User: The target is guanylate kinase from the PVC group.
Target sequence: MTRRRRPVLLIISAPSGTGKTTLAKRLLAEFKRMRRCITCTTRPRRPGEINGRDYIFLDEAEFQRRAAQGYFLEHAKVHGHCYGTPRLRVEQALSDGCDLLLAIDVQGAAQIRKLISRAPGSILAEAFVDVFVAPPSMAALKARLEKRGQDDRATMHLRLRNAAREMACARCYRYLVVNERLAAALASLRAIILAEHCRREGG
Starting nanobody, numbered sequentially along the chain: EVQLVESGGGLVQPGGSLTLSCAASGFTFSNYIMAWYRQAPGKKRELVAYILSNGEPNYMKSVKGRFTISRDNAKNSVYLQMNSLRAEDTAVYYCAAVPGKGFTYYWGQGTLVTVSS

Predicted starting complex, target first:
């Protein structure tokens, strides 16, 4: 009898500048059965991005039409553009035995928690694992953003204000990982993923 | 009063074919994403295929190339053509309408497909 690992839908939320992108890339390189979840966006495609691989690029009208049809597991407006996770594409990948990594903001994560609370036996509810990745302090976050040198003063203040609000949501997540040292944060995420694969089905 | 009524299930030999139908009423069918799910004995209900309101189909890996989902918005109907059937396709098949603004799927009663010698 072939033993199947329980699929994991790994939700990562983190303030901007916390290293979420680096952590996500390292996890995807390490876990060969984990794929990045492809989401929809209304932002313009950047050079080098491919529709259907990086994002599903939609105009505003089509995004809203799909939202009304229940196409999205979660959707939010972020920095003036809409982002949304196709519900049935996530369910499809989990049913195929893939793990998924979904890096979304705290609004999106809250929507998914609400949805799965109403469907506790679903493949989504059983695969759901949410992790908040935090900086060691707000001062550390500010220093990281200043070192990158990409933001003007107004943008920096907005990012820090948003980060403070996001940190207040961390207690809603099953796991908290503080990214002070990359290797230690990766070790914590690895341990979470491996442990969640060992969860028994309720039956 | 939303209703989804499946039909077309039955007993079929491995390698055989069946067509499932689902007749819908009580909602604006052309605005909804429609899906087929299945539940094998002792297993959880799983997605098989879905079709967007504009007719774009999507399939689970286990059925891609063997199953074809289609819809007829004029007849408020969705279909699942199942070819090259295997024993592991044995399940109760459910038609579903994906919720628009709510969180509750609409489900049919199911139709049994048995693939056996």
């Amino acid at each position: 009898m072939t033993r199947r690992r329980r699929p994991v839908l790994l939700i990562i939320s983190a303030p901007s500048g916390t290293g979420k992108t680096t952590l996500a890339k390292r996890l995807l390189a390490e876990f060969k059965r984990m794929r990045r979840c492809i989401t929809c966006t209304t932002r313009p495609r950047r050079p080098g991005e491919i529709n259907g691989r990086d994002y599903i690029f939609l105009d505003e009208a089509e995004f809203q039409r799909r939202a009304a049809q229940g196409y999205f597991l979660e959707h939010a407006k972020v920095h003036g553009h809409c982002y949304g996770t196709p519900r049935l594409r996530v369910e499809q990948a989990l049913s195929d035995g893939c793990d998924l990594l979904l890096a979304i903001d705290v609004q999106g994560a809250a929507q998914i928690r609400k949805l799965i609370s109403r469907a506790p036996g679903s493949i989504l509810a059983e695969a759901f694992v949410d992790v908040f990745v935090a900086p060691p302090s707000m001062a550390a976050l500010k220093a990281r953003l200043e070192k990158r040198g990409q933001d003007d003063r107004a943008t920096m203040h907005l990012r820090l204000r948003n980060a403070a609000r996001e940190m207040a949501c961390a207690r809603c997540y099953r796991y908290l990982v503080v990214n002070e040292r990359l290797a230690a944060a990766l070790a914590s995420l690895r341990a979470i993923i491996l442990a969640e694969h060992c969860r028994r089905e309720g039956g | 009063e939303v209703q989804l009524v499946e039909s077309g299930g039955g007993l079929v030999q491995p390698g055989g074919s069946l067509t499932l139908s689902c007749a819908a009423s009580g909602f604006t069918f052309s605005n909804y994403i429609m899906a087929w799910y299945r539940q094998a004995p002792g297993k959880k209900r799983e997605l098989v295929a879905y079709i967007l309101s504009n007719g774009e189909p999507n399939y689970m890996k286990s059925v891609k190339g063997r199953f074809t989902i289609s819809r007829d918005n004029a007849k408020n109907s969705v279909y699942l053509q199942m070819n090259s059937l295997r024993a592991e396709d044995t399940a109760v098949y459910y038609c579903a309408a994906v919720p628009g603004k709510g969180f509750t799927y609409y489900w049919g009663q199911g139709t049994l497909v048995t693939v056996s010698s």

Reply: Every structure here, and every gain, loss or tie in binding, is computed rather than measured.

User: The first step is Y59->L in the nanobody's CDR2. How does it stack up against the starting design?

Reply: Roughly level in predicted binding. Y59 makes a backbone hydrogen bond with target Q92, whereas leucine only grazes that residue. The bond appears dispensable, and the starting design remains the incumbent.

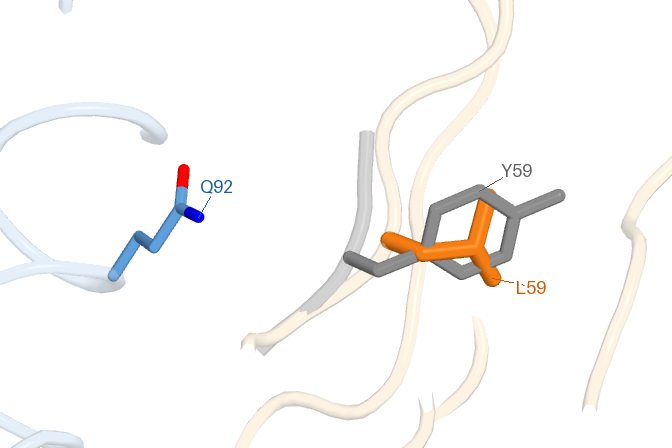
Y59->L beside target Q92, with the old side chain gray, the new one orange and target residues blue. Dashes in these pictures mark polar contacts in a single prediction; only those that persist from model to model count as bonds in the text.

User: Would Y50->I, also in CDR2, outcompete the incumbent for the target?

Reply: No, it is predicted to lose. Y50 rests against target L88, and with isoleucine the nanobody has no reliable placement. Being hydrophobic is apparently not enough at this position. Y50 stays.

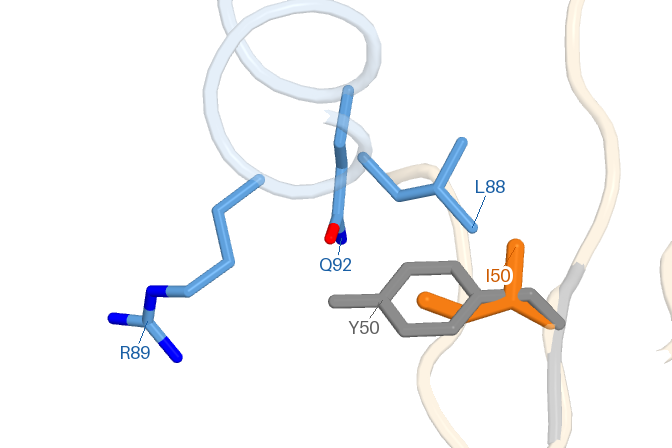
Y50->I, laid onto the earlier design's pose, with target L88, R89 and Q92.

User: Is F103->W in CDR3 expected to keep, gain or lose binding?

Reply: It is expected to keep it. F103 lies against target K114, L115 and R118, and tryptophan retains L115 and R118. The larger ring brings no evident benefit, so the incumbent stands.

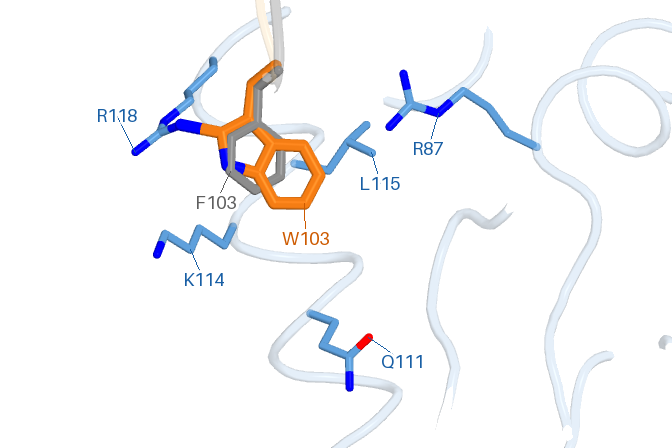
F103->W with target R87, Q111, K114, L115 and R118.

User: Does Y50->V + V98->Q + G100->H leave binding intact?

Reply: Yes, predicted binding is essentially untouched. Binder positions 50 and 98 both give up target L88, while Q98 hydrogen-bonds to target R87 and H100 meets target A68.

The nanobody also shifts. Its I33 moves from target Y71 to G70, and its R45 forms backbone hydrogen bonds with target G121 and I123, while its Y37 and L47 lose target E91 and Q92, respectively. The gains and losses seem to cancel, and none of these substitutions is kept.

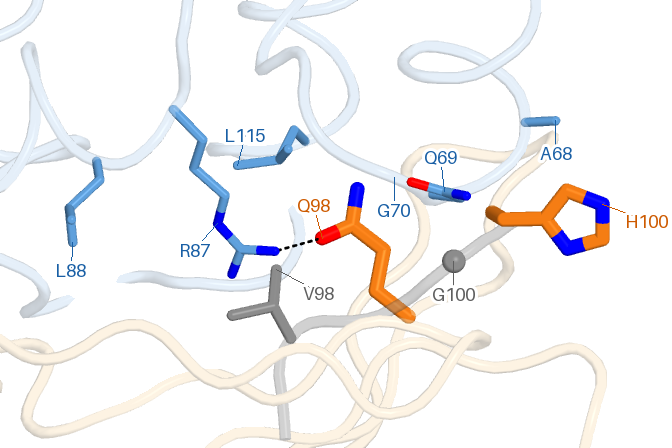
V98->Q + G100->H with target A68, Q69, G70, R87, L88 and L115.

User: Does the variant with I33->V in CDR1 hold on to the target more tightly?

Reply: Seemingly not; its modelled grip loosens. I33 sits against target Y71, and the valine variant cannot be placed with confidence. Valine is only one carbon smaller, which suggests that isoleucine's reach matters. I33 stays.

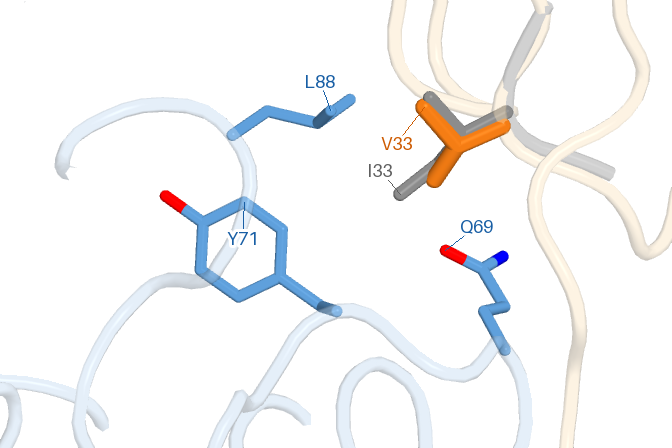
I33->V with target Q69, Y71 and L88.

User: Is binding worse or better with I33->R + F103->Y + Y105->F?

Reply: Far worse, by prediction. In the incumbent, I33 contacts target Y71, F103 contacts target K114, L115 and R118, and Y105 skims target R87, L88 and E91. The variant yields no trustworthy arrangement to compare. A long, charged side chain at 33 is a plausible cause, but this step cannot separate the substitutions. All are dropped.

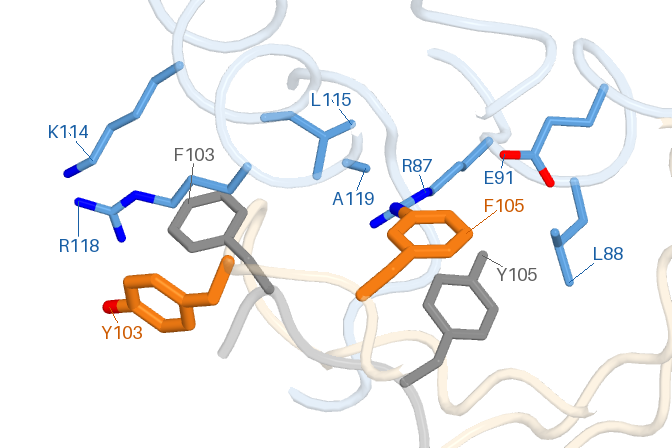
F103->Y + Y105->F with target R87, L88, E91, K114, L115, R118 and A119.

User: How does Y50->S stack up against the incumbent?

Reply: About level, as computed. Serine keeps only a faint contact with target L88, and a backbone hydrogen bond to target Q92 passes from binder Y59 to binder L47. The ring at 50 thus seems inessential here, though the contacts do not explain why serine is tolerated when isoleucine is not. The incumbent is unchanged.

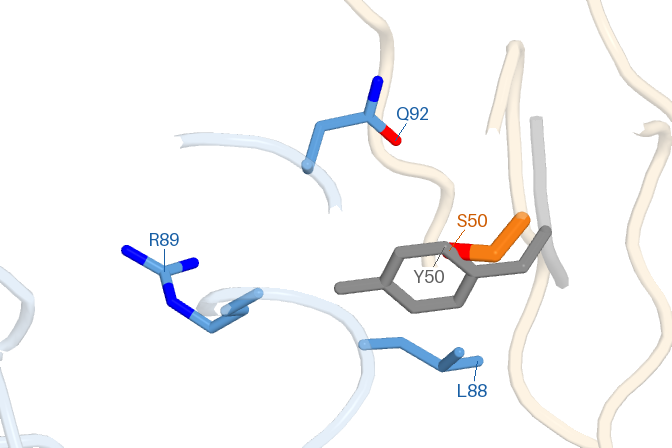
Y50->S with target L88, R89 and Q92.

User: Would F103->L outcompete the incumbent?

Reply: Yes, the prediction is that it would. Leucine keeps target L115 and trades K114 and R118 for I116, A119 and L124. A branched aliphatic side chain probably fits this nonpolar patch better than a flat ring does. Binder K44 also gains a salt bridge to target E201. This variant becomes the incumbent.

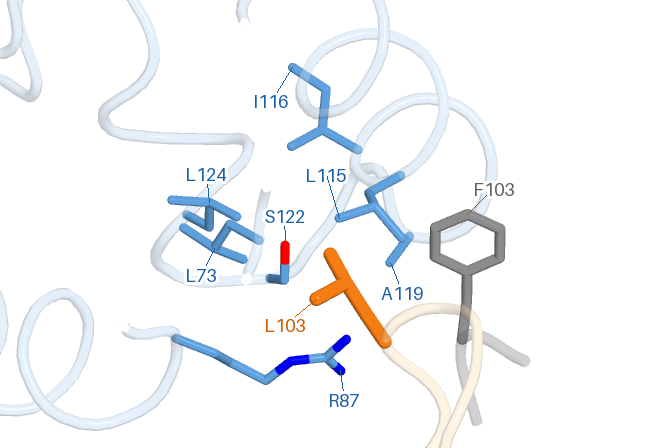
F103->L, with the old binder laid onto the new pose, among target L73, R87, L115, I116, A119, S122 and L124.

User: Should I expect Y50->K to keep, gain or lose binding?

Reply: Expect a large loss. Where tyrosine leans on target L88, lysine leaves the complex without a dependable structure. It may be unwelcome because it brings a positive charge toward that leucine and the target's neighbouring R87 and R89. Y50 is retained.

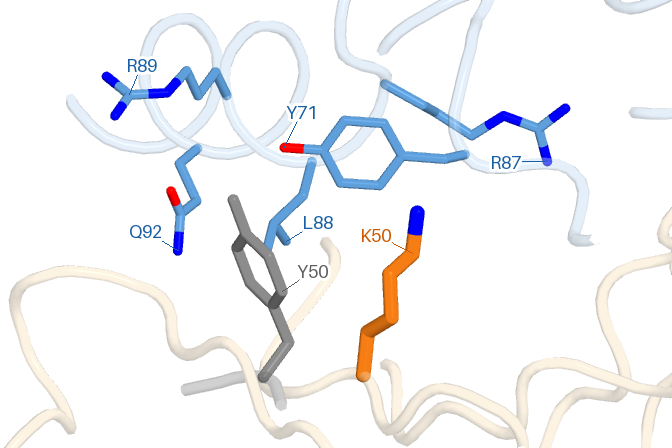
Y50->K with target Y71, R87, L88, R89 and Q92.

User: Does N54->S in CDR2 leave binding intact?

Reply: Yes, and predicted binding improves. N54 only brushes target E62 and R65, and serine has no lasting contact. Next door, binder S53 settles against target Q69, while binder K44 loses its salt bridges to target E126 and E201. The smaller residue may let the loop seat better, though the contacts give no clear explanation. S54 joins L103 in the incumbent.

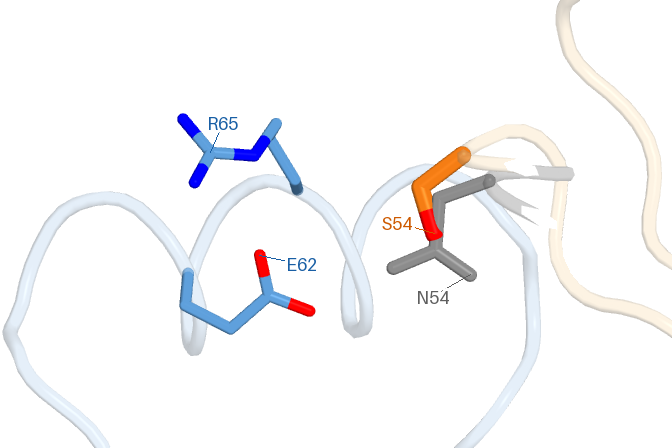
N54->S with target E62 and R65.

User: Does I33->F + L52->Q + S53->Q hold the target more tightly?

Reply: Seemingly not; its predicted grip loosens greatly. Position 33 keeps target Y71 but swaps Q69 for L88. L52 lies against target R66 and Y71, whereas Q52 hardly reaches R66, and position 53 loses its hydrogen bonds to target Q69.

The nanobody shifts, breaking the salt bridge from its E56 to target R66 and the backbone hydrogen bond from its G102 to target R87. New contacts from binder K61 to target D96 and binder P99 to target G70 apparently cannot compensate. No single substitution can be blamed, and the incumbent stands.

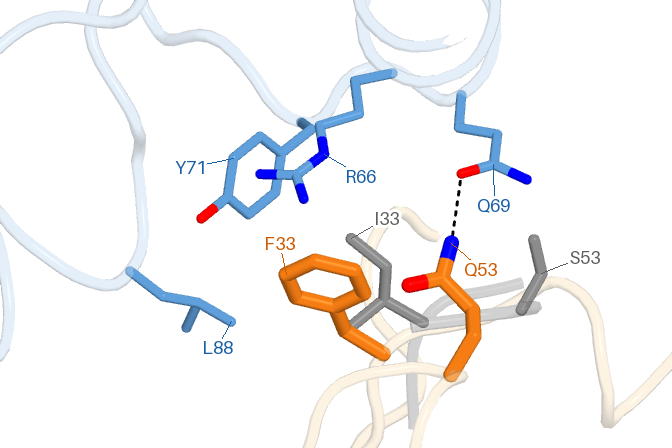
I33->F + S53->Q with target R66, Q69, Y71 and L88.

User: Is binding worse or better with N58->D in CDR2?

Reply: Better, as modelled. N58 has no stable partner, but aspartate, nearly the same size and negatively charged, forms a salt bridge with target R89. That arginine also gains a backbone hydrogen bond from binder Y59 and packing from binder M60, although binder S53 sits less closely on target Q69. The charge pair plausibly anchors this stretch of the nanobody. D58 is carried forward.

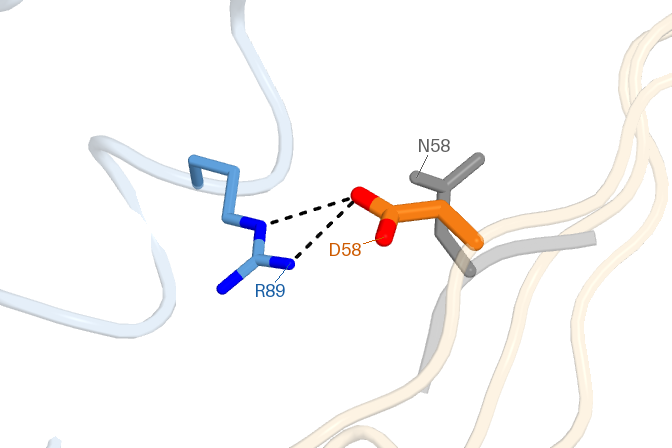
N58->D with target R89.

User: How does the neighbouring P57->T compare with the incumbent?

Reply: Roughly level in the prediction. Neither proline nor threonine engages the target consistently, and the loop does not seem to need proline's rigidity. P57 stays.

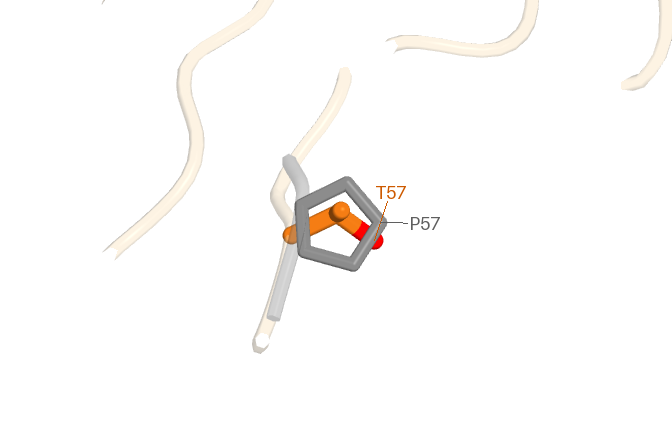
P57->T, with no target residue close enough to draw.

User: Would I33->P + Y50->W + L103->F outcompete the incumbent?

Reply: No, it is predicted to lose by a wide margin. The incumbent's I33 covers target Q69 and Y71, its Y50 covers Y71 and L88, and its L103 covers L115, A119 and L124. The variant finds no convincing position on the target. Disturbing both packing regions at once is a likely reason, but each substitution's share is unknown. None is kept.

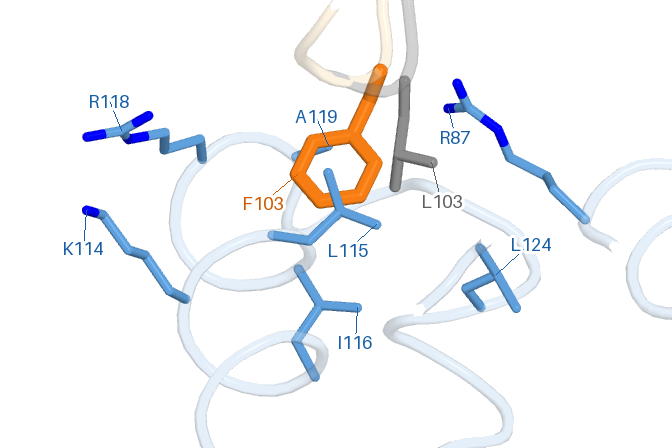
L103->F, laid onto the earlier design's pose, with target R87, K114, L115, I116, R118, A119 and L124.

User: Is I33->S expected to keep, gain or lose binding?

Reply: It is expected to lose a great deal. Isoleucine presses on target Q69 and Y71, while serine just grazes Q69, and a new contact between binder M60 and target Q92 does not make up for it. As with valine, the result suggests that position 33 needs enough nonpolar bulk to meet the target's tyrosine ring. I33 stays.

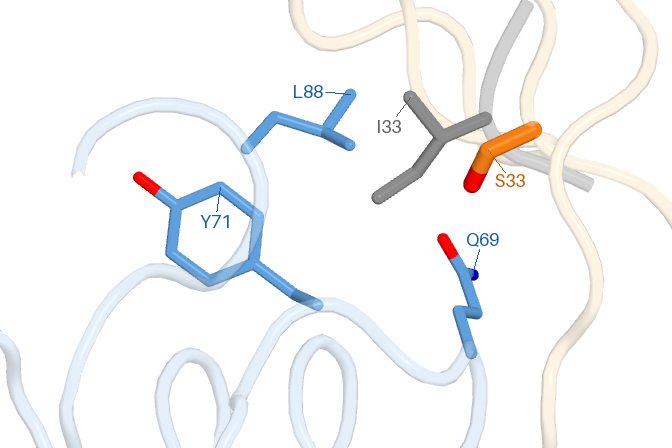
I33->S with target Q69, Y71 and L88.

User: Does T104->S in CDR3 leave binding intact?

Reply: Yes, computed binding is essentially the same. Neither residue holds a contact with the target, so threonine's extra methyl group probably matters little. The incumbent keeps T104.

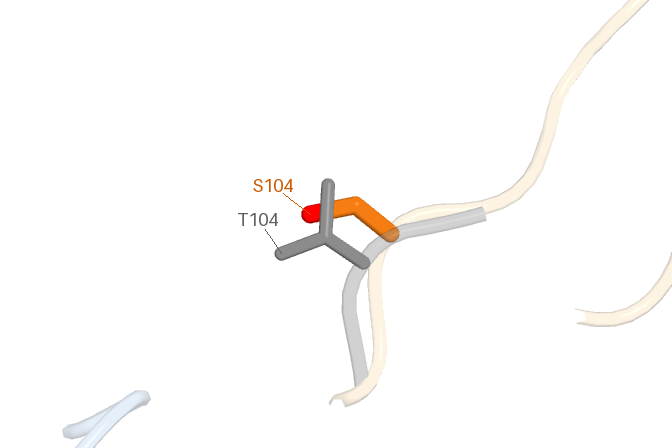
T104->S, with no target residue near enough to show.

User: Does the S53->R variant hold on more tightly?

Reply: Seemingly not; its modelled grip stays similar. Arginine keeps the backbone hydrogen bond to target Q69 and replaces serine's side-chain hydrogen bond with packing, while binder L52 also comes against Q69. It looks like an even trade, and S53 remains.

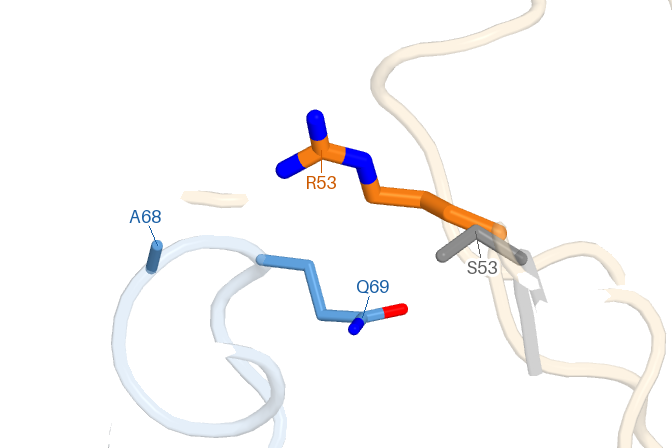
S53->R with target A68 and Q69.

User: Is binding worse or better with L52->F + E56->D + G100->P?

Reply: Better, by prediction. F52 lies against target R66 and Y71, as leucine does. D56, like glutamate, forms a salt bridge with target R66 while sitting near the like-charged target E62. P100 rests on target Q69, where glycine only skims Q69 and G70.

An aromatic ring may suit the arginine and tyrosine, and proline may stiffen CDR3 as it adds contact, but the gain can only be credited to the set. All three enter the incumbent.

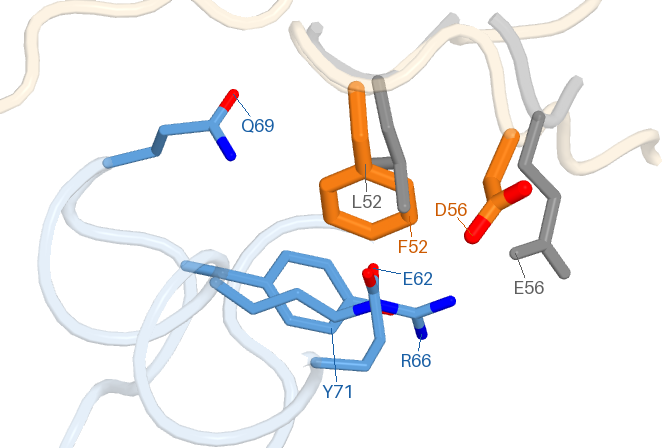
L52->F + E56->D with target E62, R66, Q69 and Y71.

User: Which design is best overall, and what does this target want from a binder?

Reply: The best carries L52->F + N54->S + E56->D + N58->D + G100->P + F103->L. It is predicted to bind far better than the start, with a confidently modelled interface.

Its sequence: EVQLVESGGGLVQPGGSLTLSCAASGFTFSNYIMAWYRQAPGKKRELVAYIFSSGDPDYMKSVKGRFTISRDNAKNSVYLQMNSLRAEDTAVYYCAAVPPKGLTYYWGQGTLVTVSS

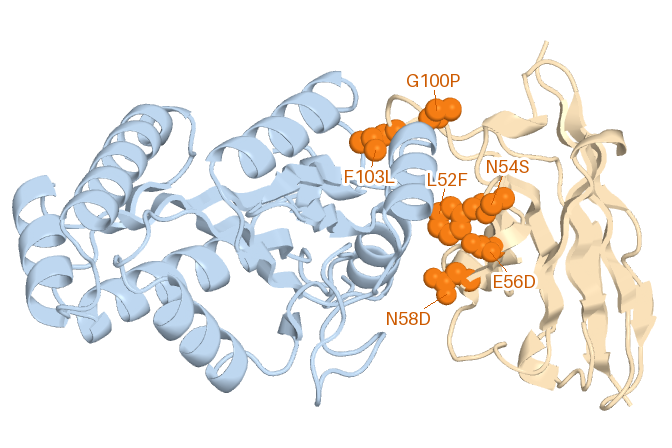
The whole final complex, with the target pale blue, the binder pale orange and side chains that differ from the start as orange spheres.

The predictions favor nonpolar packing in two regions. Around target Q69, Y71 and L88, they favor isoleucine at binder position 33, supported by binder Y50, V98 and Y105. On the patch of target L115, I116, A119 and L124, they favor leucine over an aromatic ring at binder position 103.

Polar contacts flank this packing: an aspartate at binder 58 pairs with target R89, an acidic residue at 56 pairs with target R66, and position 53 makes a backbone hydrogen bond with target Q69. Serine is preferred to asparagine at 54, and binder F52, D56 and P100 are favored as a group. Binder positions 53, 57, 59 and 104 each tolerate the single substitution tried.

The predictions argue against shrinking binder I33, and every combination that replaces it also fares far worse. At binder position 50 they tolerate serine, but favor avoiding isoleucine and especially lysine.